The site considered here poses a mixed chemical problem. Greasy and aromatic side chains lie beside acidic ones, with histidine and glutamine close by, so a binder has to bury hydrophobic surface without stranding polar groups or misplacing charge. The target is a predicted N-acyltransferase of the GNAT family from Sharpea, and the binder is a nanobody. Everything reported is computed, not measured: the structures are predictions, and the judgments of binding rest on how their interfaces score.

Target sequence: MIKEIEYNQEVHDLVLEVFEACIAKDYSMAGQAYFKTVLEEYDYLNSHHVFYGLFEKDKLVGVIGYQDDVITFFYVRKDFQKKGYGRQLIAYVLKKMKGEYVYVDASPYALAIYEHLGFKKMEEMKTVDGIKTISMVYGGER

Starting nanobody sequence: QVQLQESGGGLVQAGGSLRLSCAASGNSFYLVRLGWYRQAPGKEREFVAAITVRGITDYADSVKGRFTISRDNAKNTVYLQMNSLKPEDTAVYYCASGLGRYWGQGTQVTVSS

Predicted starting complex, target first:
């Protein structure tokens, strides 16, 4: 079941858990510190982003967030990955987002999922100040 | 996904002051920390100052006591007040978001004797 949620401690803990398990290896120490600093800004994140949670038997197993036309958060618990939950979350917010084009800075962790759903790379994968991502677009030009 | 627009650069005599501004917009994940870097000809970009949404500041040792960073969270605009300028401060000053994932086109600051 997917529903709108607030960014709270439960969401924070899920995001951090997935980051440490799946993403942190692609970040420098400075990049990891910045990421963790952002995760502590509950009020700022809630004021700028819309969040949705995926629940399995009342357990939060995945989170997606967007701001305007950009997917800004996308995390699924490791034990629930590769079971279609990530695709469900992305498909859900693509129906909610109003822009003709949807953008994301995809980590290596999520690149294949976005490509499968029709996102196109806008550039080569790059590392800037210890954060490895590639910008992608849905519904637009490459 | 982030746009950064600097303004306020120019030519100033040593000992003078300038105030730089940077209007930021876009993905707020990258706007939690905003700051300034600078690059003199033939040198690598170097950190100058940064500020978070909570007002936590950080300064390079070379500018401490002379430069003051501030921000207006409602406008996502960051300011750099530069006092007691020295010829060594001559550089292109770049506004940057996050850890430099996005940065603006830069504004030239030239400090003459």
């Amino acid at each position: 079941m997917i529903k709108e949620i607030e960014y709270n401690q439960e969401v924070h803990d899920l995001v951090l858990e997935v980051f440490e398990a799946c993403i942190a290896k692609d970040y420098s120490m400075a990049g990891q510190a910045y990421f963790k600093t952002v995760l502590e800004e509950y009020d700022y994140l809630n004021s700028h982003h819309v969040f949705y949670g995926l629940f399995e038997k009342d357990k939060l197993v995945g989170v997606i967030g967007y701001q305007d036309d950009v997917i800004t958060f996308f995390y699924v618990r490791k034990d629930f990955q590769k079971k279609g939950y990530g695709r469900q979350l992305i498909a859900y917010v693509l129906k909610k987002m109003k822009g003709e084009y949807v953008y994301v800075d995809a980590s290596p962790y999520a690149l294949a999922i976005y490509e499968h759903l029709g996102f196109k790379k806008m550039e080569e994968m790059k590392t800037v100040d210890g954060i490895k991502t590639i910008s992608m677009v849905y519904g637009g030009e490459r | 996904q982030v746009q950064l627009q600097e303004s306020g650069g120019g030519l100033v005599q040593a000992g003078g002051s300038l105030r730089l501004s940077c209007a930021a917009s876009g993905n707020s994940f990258y706007l939690v920390r905003l700051g300034w870097y600078r690059q003199a000809p033939g040198k690598e970009r170097e950190f100058v100052a940064a500020i978070t949404v909570r007002g936590i500041t950080d300064y390079a040792d070379s500018v401490k006591g002379r430069f003051t960073i501030s921000r207006d969270n409602a406008k996502n605009t960051v300011y750099l007040q530069m006092n007691s300028l020295k010829p060594e401060d001559t550089a292109v000053y770049y506004c940057a978001s996050g850890l430099g994932r996005y940065w603006g086109q830069g504004t030239q600051v030239t400090v003459s004797s």

Residues are numbered sequentially along each chain. In the starting model, the binder's CDR1 runs along the target's Tyr34, Val38, Tyr44 and Gln67. Its CDR2 reaches Glu41, where the binder's Arg54 forms a salt bridge, and its CDR3 lies near the target's Asp105, Val128 and Asp129. This design is the first baseline. Each trial is compared with the baseline of the moment and replaces it only if the prediction improves.

The first trial pairs V32F in CDR1 with R101T in CDR3. Val32 packs against the target's Val38 and Tyr44, while Arg101 forms salt bridges with the target's Asp105 and Glu123, close to the like charge of Lys126. Predicted affinity stays about level, and the baseline stands. Phe32 spreads over Thr37, Val38, Glu41 and Tyr44 of the target, whereas Thr101 keeps only Val128 and a hydrogen bond to Asp129. Added aromatic contact may offset the lost salt bridges, though the pairing hides each share.

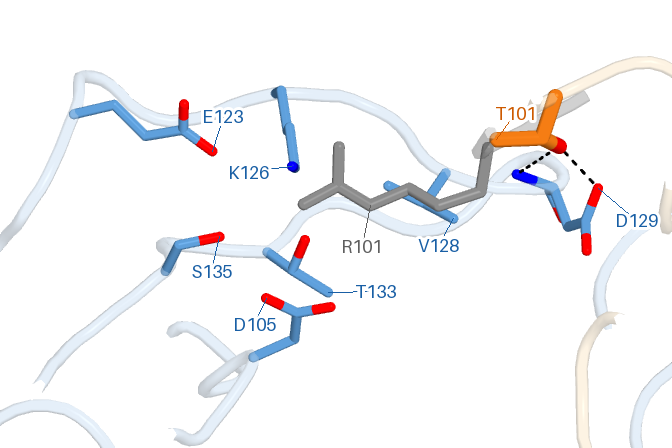
R101T in close-up, the old side chain gray, the new one orange and the target's residues, including Asp105, Glu123 and Asp129, blue. Only one of the repeated predictions is pictured each time, with dashes for its possible hydrogen bonds; the discussion ignores those that don't recur across predictions.

The second trial makes two CDR1 swaps, F29N + L31F. Phe29 packs on the target's Tyr34, Phe35 and Val38 and makes a backbone hydrogen bond to Tyr34; Leu31 only grazes Tyr34 and Tyr44. The modelled interface improves, and both swaps enter the baseline. Asn29 keeps the backbone bond, adds hydrogen bonds to the target's His49 and to the backbone of Thr72, and packs on Val38 and Phe73. Its polar amide probably suits these partners better than a phenyl ring does. Phe31 touches as little as Leu31 did, but its share is not isolated.

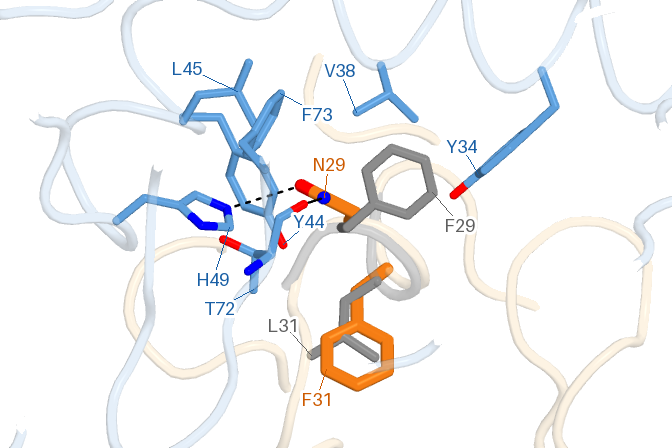
F29N and L31F in close-up, with target residues including Tyr34, Val38, His49 and Thr72.

The next trial joins S28L in CDR1 to Y102F in CDR3. Ser28 hydrogen-bonds to the target's His49 and Gln67, makes backbone bonds to Tyr44 and Gln67, and packs on Tyr44 and His48. Tyr102 hydrogen-bonds to the target's Asp105. The calculation strongly disfavors the pair, so the baseline is kept. Leu28 still packs on Tyr44, His48 and Gln67 but loses every hydrogen bond, and Phe102 merely skims Asp105. Both swaps remove a hydroxyl, which likely leaves polar target groups poorly matched.

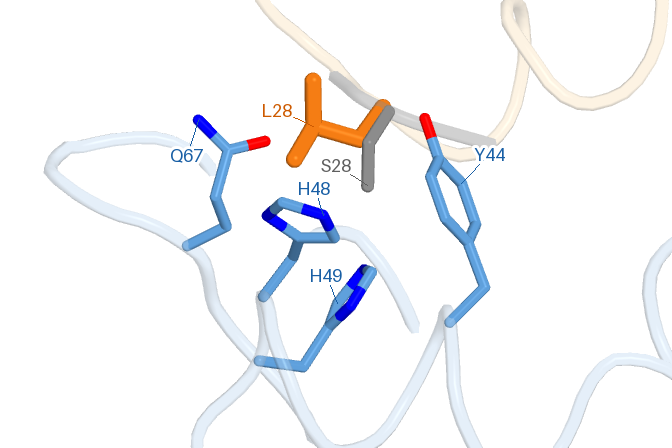
S28L in close-up against the target's Tyr44, His48, His49 and Gln67.

Trial four combines R54G in CDR2 with G98R in CDR3. Arg54 forms a salt bridge with the target's Glu41 and hydrogen-bonds to the backbone of Glu40; Gly98 scarcely meets Tyr34. Predicted affinity falls sharply, and the baseline is unchanged. The whole pose shifts. Gly54 retains only a backbone hydrogen bond to Glu41, while Arg98 packs on Tyr34 and Val38. Losing the positive charge opposite Glu41 is a plausible part of the cost.

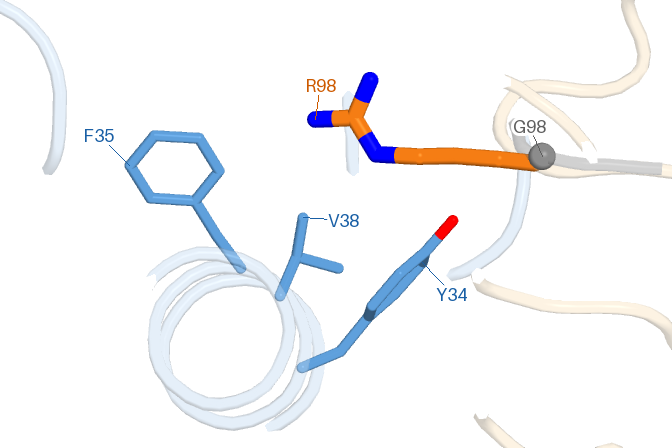
G98R in close-up, the old binder laid onto the new pose, with the target's Tyr34, Phe35 and Val38.

Trial five keeps Arg54 and tests T52R + G98R. Thr52, in CDR2, has no steady contact with the target, and Gly98 has only its slight touch on Tyr34. The modelled interaction becomes much weaker, and neither swap is adopted. No reliable pose emerges, so the contacts cannot explain the drop. Two added arginines bring bulk and charge together, which may be hard to accommodate in this baseline.

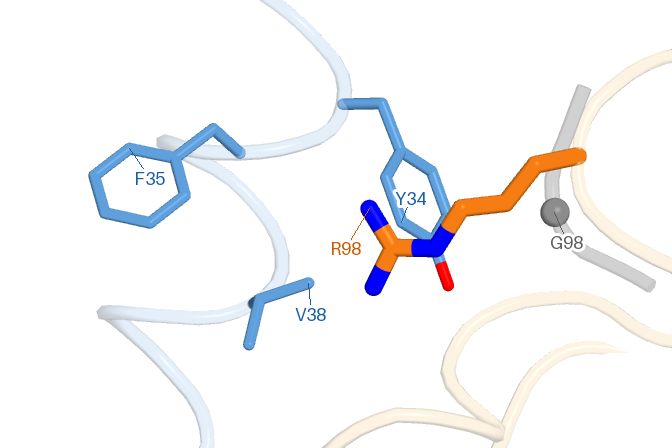
G98R in close-up, the variant laid onto the earlier design's pose, with the target's Tyr34, Phe35 and Val38.

In the sixth trial the swaps are N29G + Y102L. Asn29 holds its hydrogen bonds to the target's His49 and to the backbones of Tyr34 and Thr72, and Tyr102 holds its bond to Asp105. The modelled interface deteriorates badly, leaving the baseline in place. The prediction settles on no dependable arrangement. Both swaps discard side-chain polarity, a possible reason, but new contacts cannot be read.

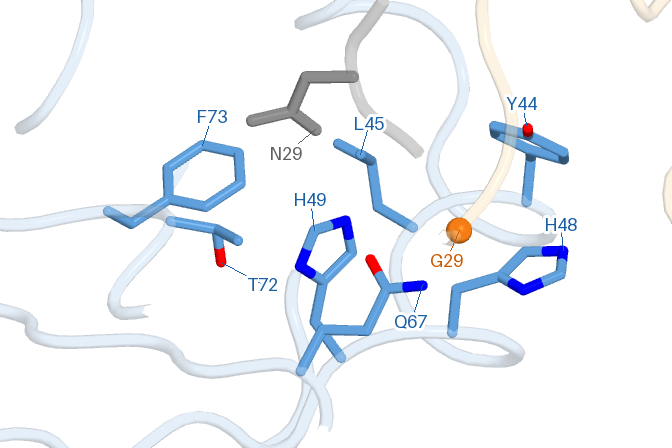
N29G in close-up, the variant laid onto the earlier design's pose, with target residues including His49, Thr72 and Phe73.

Trial seven tests Y30F + F31L, the second restoring the starting residue. Tyr30 hydrogen-bonds to the target's Asp105 and, through its backbone, to Tyr34; Phe31 lies lightly near Tyr34 and Tyr44. Predicted affinity falls, though not drastically, and the baseline holds. Phe30 packs on Asp105 without hydrogen-bonding to it, and Leu31 touches no more than Phe31 did. A phenyl ring beside an acid, with no hydroxyl to offer, is a likely weakness.

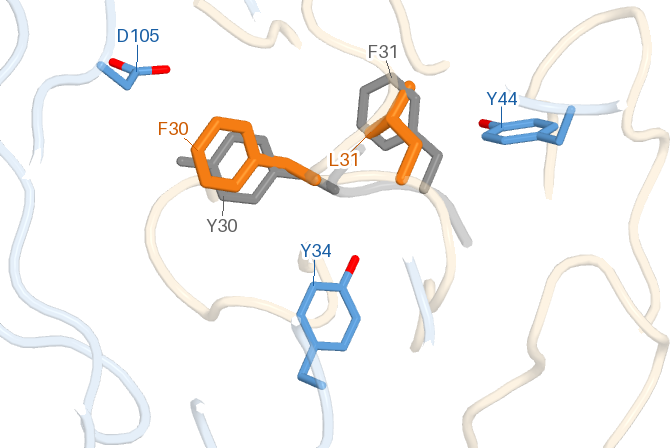
Y30F and F31L in close-up with the target's Tyr34, Tyr44 and Asp105.

Trial eight pairs T52R with R101A. Thr52 still lacks a steady partner, while Arg101 now packs on the target's Val128 and hydrogen-bonds to Thr133. The calculation favors this pair, and both swaps join the baseline. Arg52 just brushes Thr37; Ala101 packs on Asp129 and makes a backbone hydrogen bond to it. Elsewhere, the binder's Tyr30 now packs on Val128. The small alanine may simply fit more easily, but the contacts do not show which swap matters.

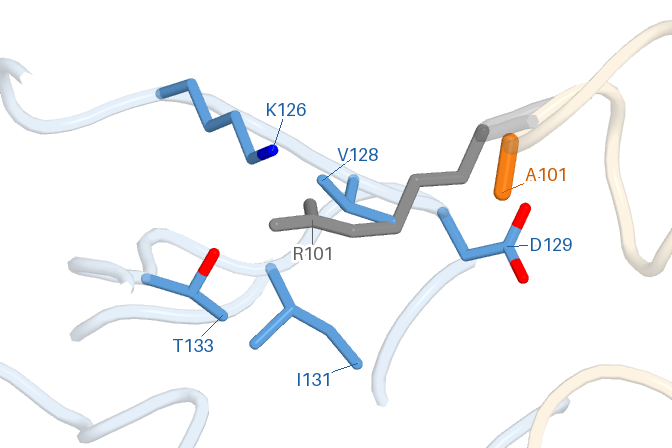
R101A in close-up with target residues including Val128, Asp129 and Thr133.

The ninth trial places G26R + S28V in CDR1. Gly26 makes a backbone hydrogen bond to the target's Gln67, and Ser28 keeps its polar contacts with His49, Gln67 and Tyr44. Predicted affinity drops steeply, and the baseline remains. Arg26 gains a salt bridge with the target's Asp69, yet Val28 keeps only one backbone bond, to Gln67, besides its packing on Tyr44 and His48. Valine cannot replace the serine's polarity, and the new salt bridge evidently does not compensate in the model.

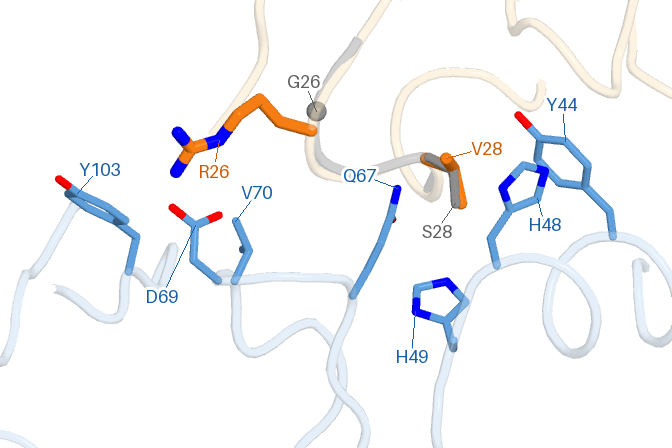
S28V and G26R in close-up with target residues including His49, Gln67 and Asp69.

Trial ten changes neighbors, F31W + V32S. Phe31 makes slight contact with the target's Tyr34 and Tyr44; Val32 packs on Val38 and Tyr44. The pair is heavily disfavored by the calculation, and the baseline is retained. No trustworthy pose results. A small polar serine is probably a poor match for this greasy patch, although the larger tryptophan next door may also contribute.

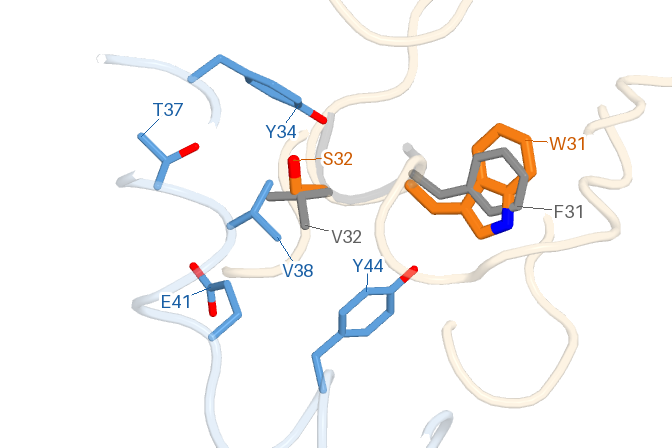
V32S and F31W in close-up, the variant laid onto the earlier design's pose, with target residues including Tyr34, Val38 and Tyr44.

Trial eleven tests S28N + S97D. Ser28 has the hydrogen bonds and packing already described, while Ser97, at the start of CDR3, lies lightly against the target's Asp129. The modelled interaction gets far weaker, and the baseline carries on. The variant's pose is too uncertain to interpret. An aspartate near Asp129 would set two negative charges close together, a likely but unproven source of trouble.

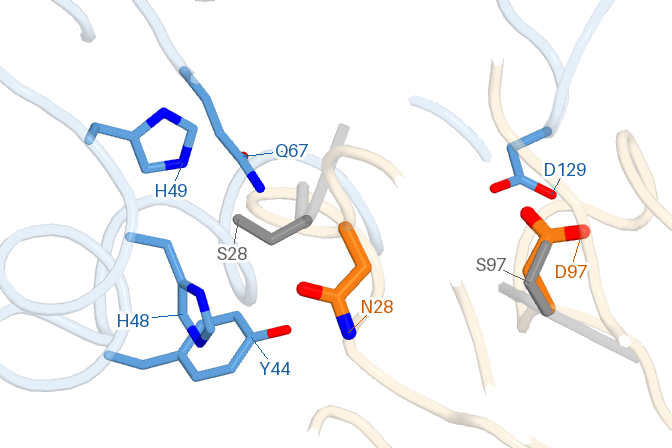
S28N and S97D in close-up, the variant laid onto the earlier design's pose, with target residues including His49, Gln67 and Asp129.

The twelfth trial combines S28G with R33Q. Besides Ser28's contacts, it alters Arg33, which packs on the target's Tyr34 and makes a backbone hydrogen bond to it. Predicted affinity falls, a plain loss rather than a collapse, and the baseline stays. Gly28 keeps the backbone bonds to Tyr44 and Gln67 but loses the side-chain bonds and packing; Gln33 preserves both contacts with Tyr34. The missing serine hydroxyl is the more visible deficit.

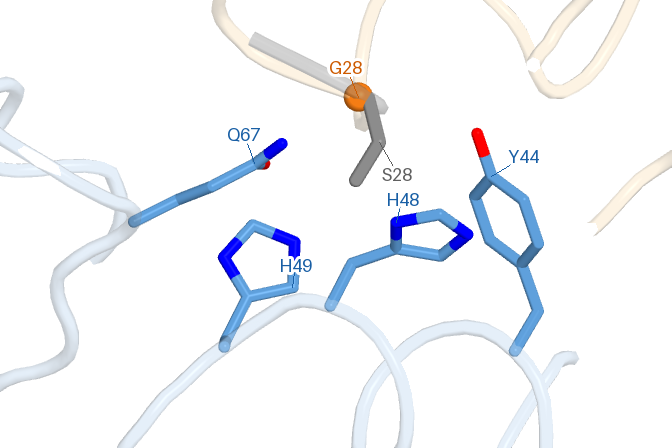
S28G in close-up with the target's Tyr44, His48, His49 and Gln67.

Trial thirteen pairs G26A with Y30W. Gly26 supplies its backbone bond to the target's Gln67; Tyr30 hydrogen-bonds to Asp105 and packs on Val128. The modelled interface worsens greatly, so neither swap is kept. With no clear pose, contacts offer no explanation. Tryptophan is bulkier than tyrosine and lacks its hydroxyl, which may matter beside Asp105.

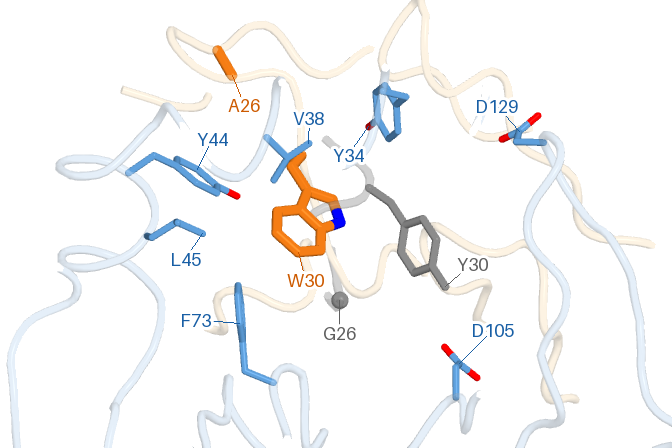
Y30W and G26A in close-up with target residues including Tyr34, Asp105 and Asp129.

Trial fourteen brings together F31W and R54S. Phe31 has its light contacts with Tyr34 and Tyr44, and Arg54 its salt bridge with the target's Glu41 and hydrogen bond to the backbone of Glu40. Predicted affinity declines by a wide margin, and the baseline persists. Trp31 grazes only Tyr44, and Ser54 hydrogen-bonds to Glu41. The binder's Arg52 picks up a salt bridge with Glu40, but Gly26 loses its bond to Gln67. Trading a charged side chain for a short neutral one probably weakens the hold on Glu41.

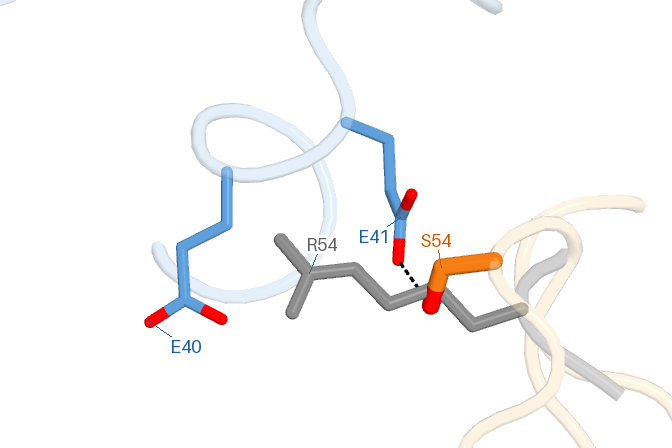
R54S in close-up with the target's Glu40 and Glu41.

The fifteenth trial tests V53N in CDR2 and G100R in CDR3. Val53 packs on the target's Glu41 and Tyr44; Gly100 makes faint contact with Asp129. The calculation disfavors the pair by a large margin, and the baseline is untouched. No firm pose is found. Arginine's charge could in principle suit Asp129, so its size may be the obstacle, or the loss of Val53 may be.

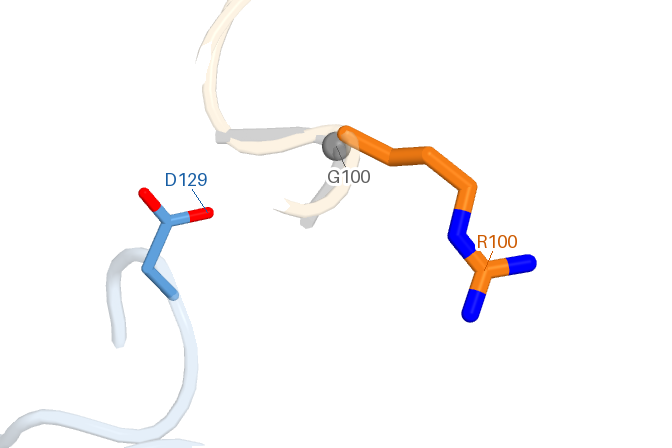
G100R in close-up, the variant laid onto the earlier design's pose, with the target's Asp129.

Trial sixteen makes the swaps R54N + G98R. Arg54 still bridges to the target's Glu41, and Gly98 barely reaches Tyr34 and Asp129. The modelled interaction gets stronger, and both swaps pass into the baseline. Asn54 only skims Glu41, but Arg98 forms a salt bridge with Asp129, hydrogen-bonds to the backbone of Val128, and packs on Tyr34, Asp129 and Ile131. The opposite charges of Arg98 and Asp129 plausibly outweigh the bridge given up at Glu41.

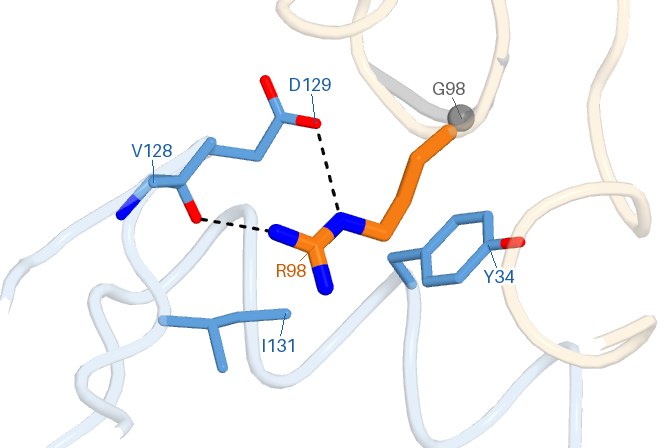
G98R in close-up with the target's Tyr34, Val128, Asp129 and Ile131.

Trial seventeen returns to CDR1 with N27L + V32F. Asn27 sits loosely near the target's His49, Gln67, Val70 and Thr72; Val32 packs on Tyr34, Val38 and Tyr44 and makes a backbone hydrogen bond to Tyr34. Predicted affinity falls heavily, and the baseline survives. The model gives no settled pose. Leucine's lack of polarity near His49 and Gln67 may hurt, but Phe32 could share the blame.

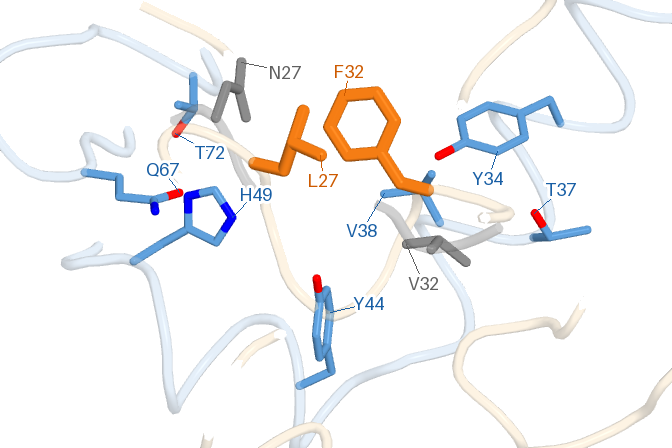
V32F and N27L in close-up, the variant laid onto the earlier design's pose, with target residues including Tyr34, Val38, His49 and Gln67.

The best design overall is therefore the baseline set by trial sixteen, carrying F29N, L31F, T52R, R54N, G98R and R101A. Its predicted affinity is far above that of the starting nanobody.

Final nanobody sequence: QVQLQESGGGLVQAGGSLRLSCAASGNSNYFVRLGWYRQAPGKEREFVAAIRVNGITDYADSVKGRFTISRDNAKNTVYLQMNSLKPEDTAVYYCASRLGAYWGQGTQVTVSS

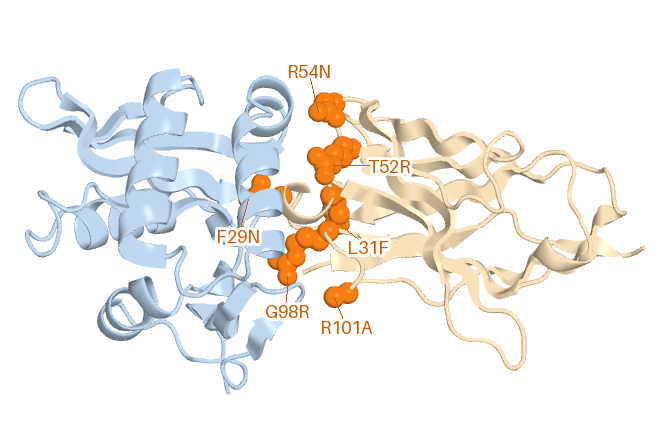
The whole final complex, target pale blue and binder pale orange, with the side chains that differ from the start as orange spheres.

What the predictions favor is a polar CDR1 edge, a greasy center and one well-placed positive charge. Every trial changes two residues, so each lesson is provisional. At binder position 28, serine outlasts leucine, valine, asparagine and glycine, which points to a small side chain able to hydrogen-bond with His49 and Gln67. Position 29 suits asparagine, and glycine 26 is best left alone. Tyrosine is preferred at 30 and 102, where every replacement tried lacks its hydroxyl and accompanies a loss. Position 32 calls for a greasy side chain such as valine; phenylalanine is neutral in one pairing and part of a heavy loss in another.

In CDR3, arginine at 98 can engage Asp129, but only one of its three pairings succeeds, so its benefit depends on the surrounding sequence. Alanine is accepted at 101. At 54, asparagine is favorable only alongside Arg98, while glycine and serine accompany large losses. The predictions advise against greasy replacements for Ser28, tryptophan at 30 or 31, added negative charge near Asp129, and arginine placed for its charge alone, without regard to fit.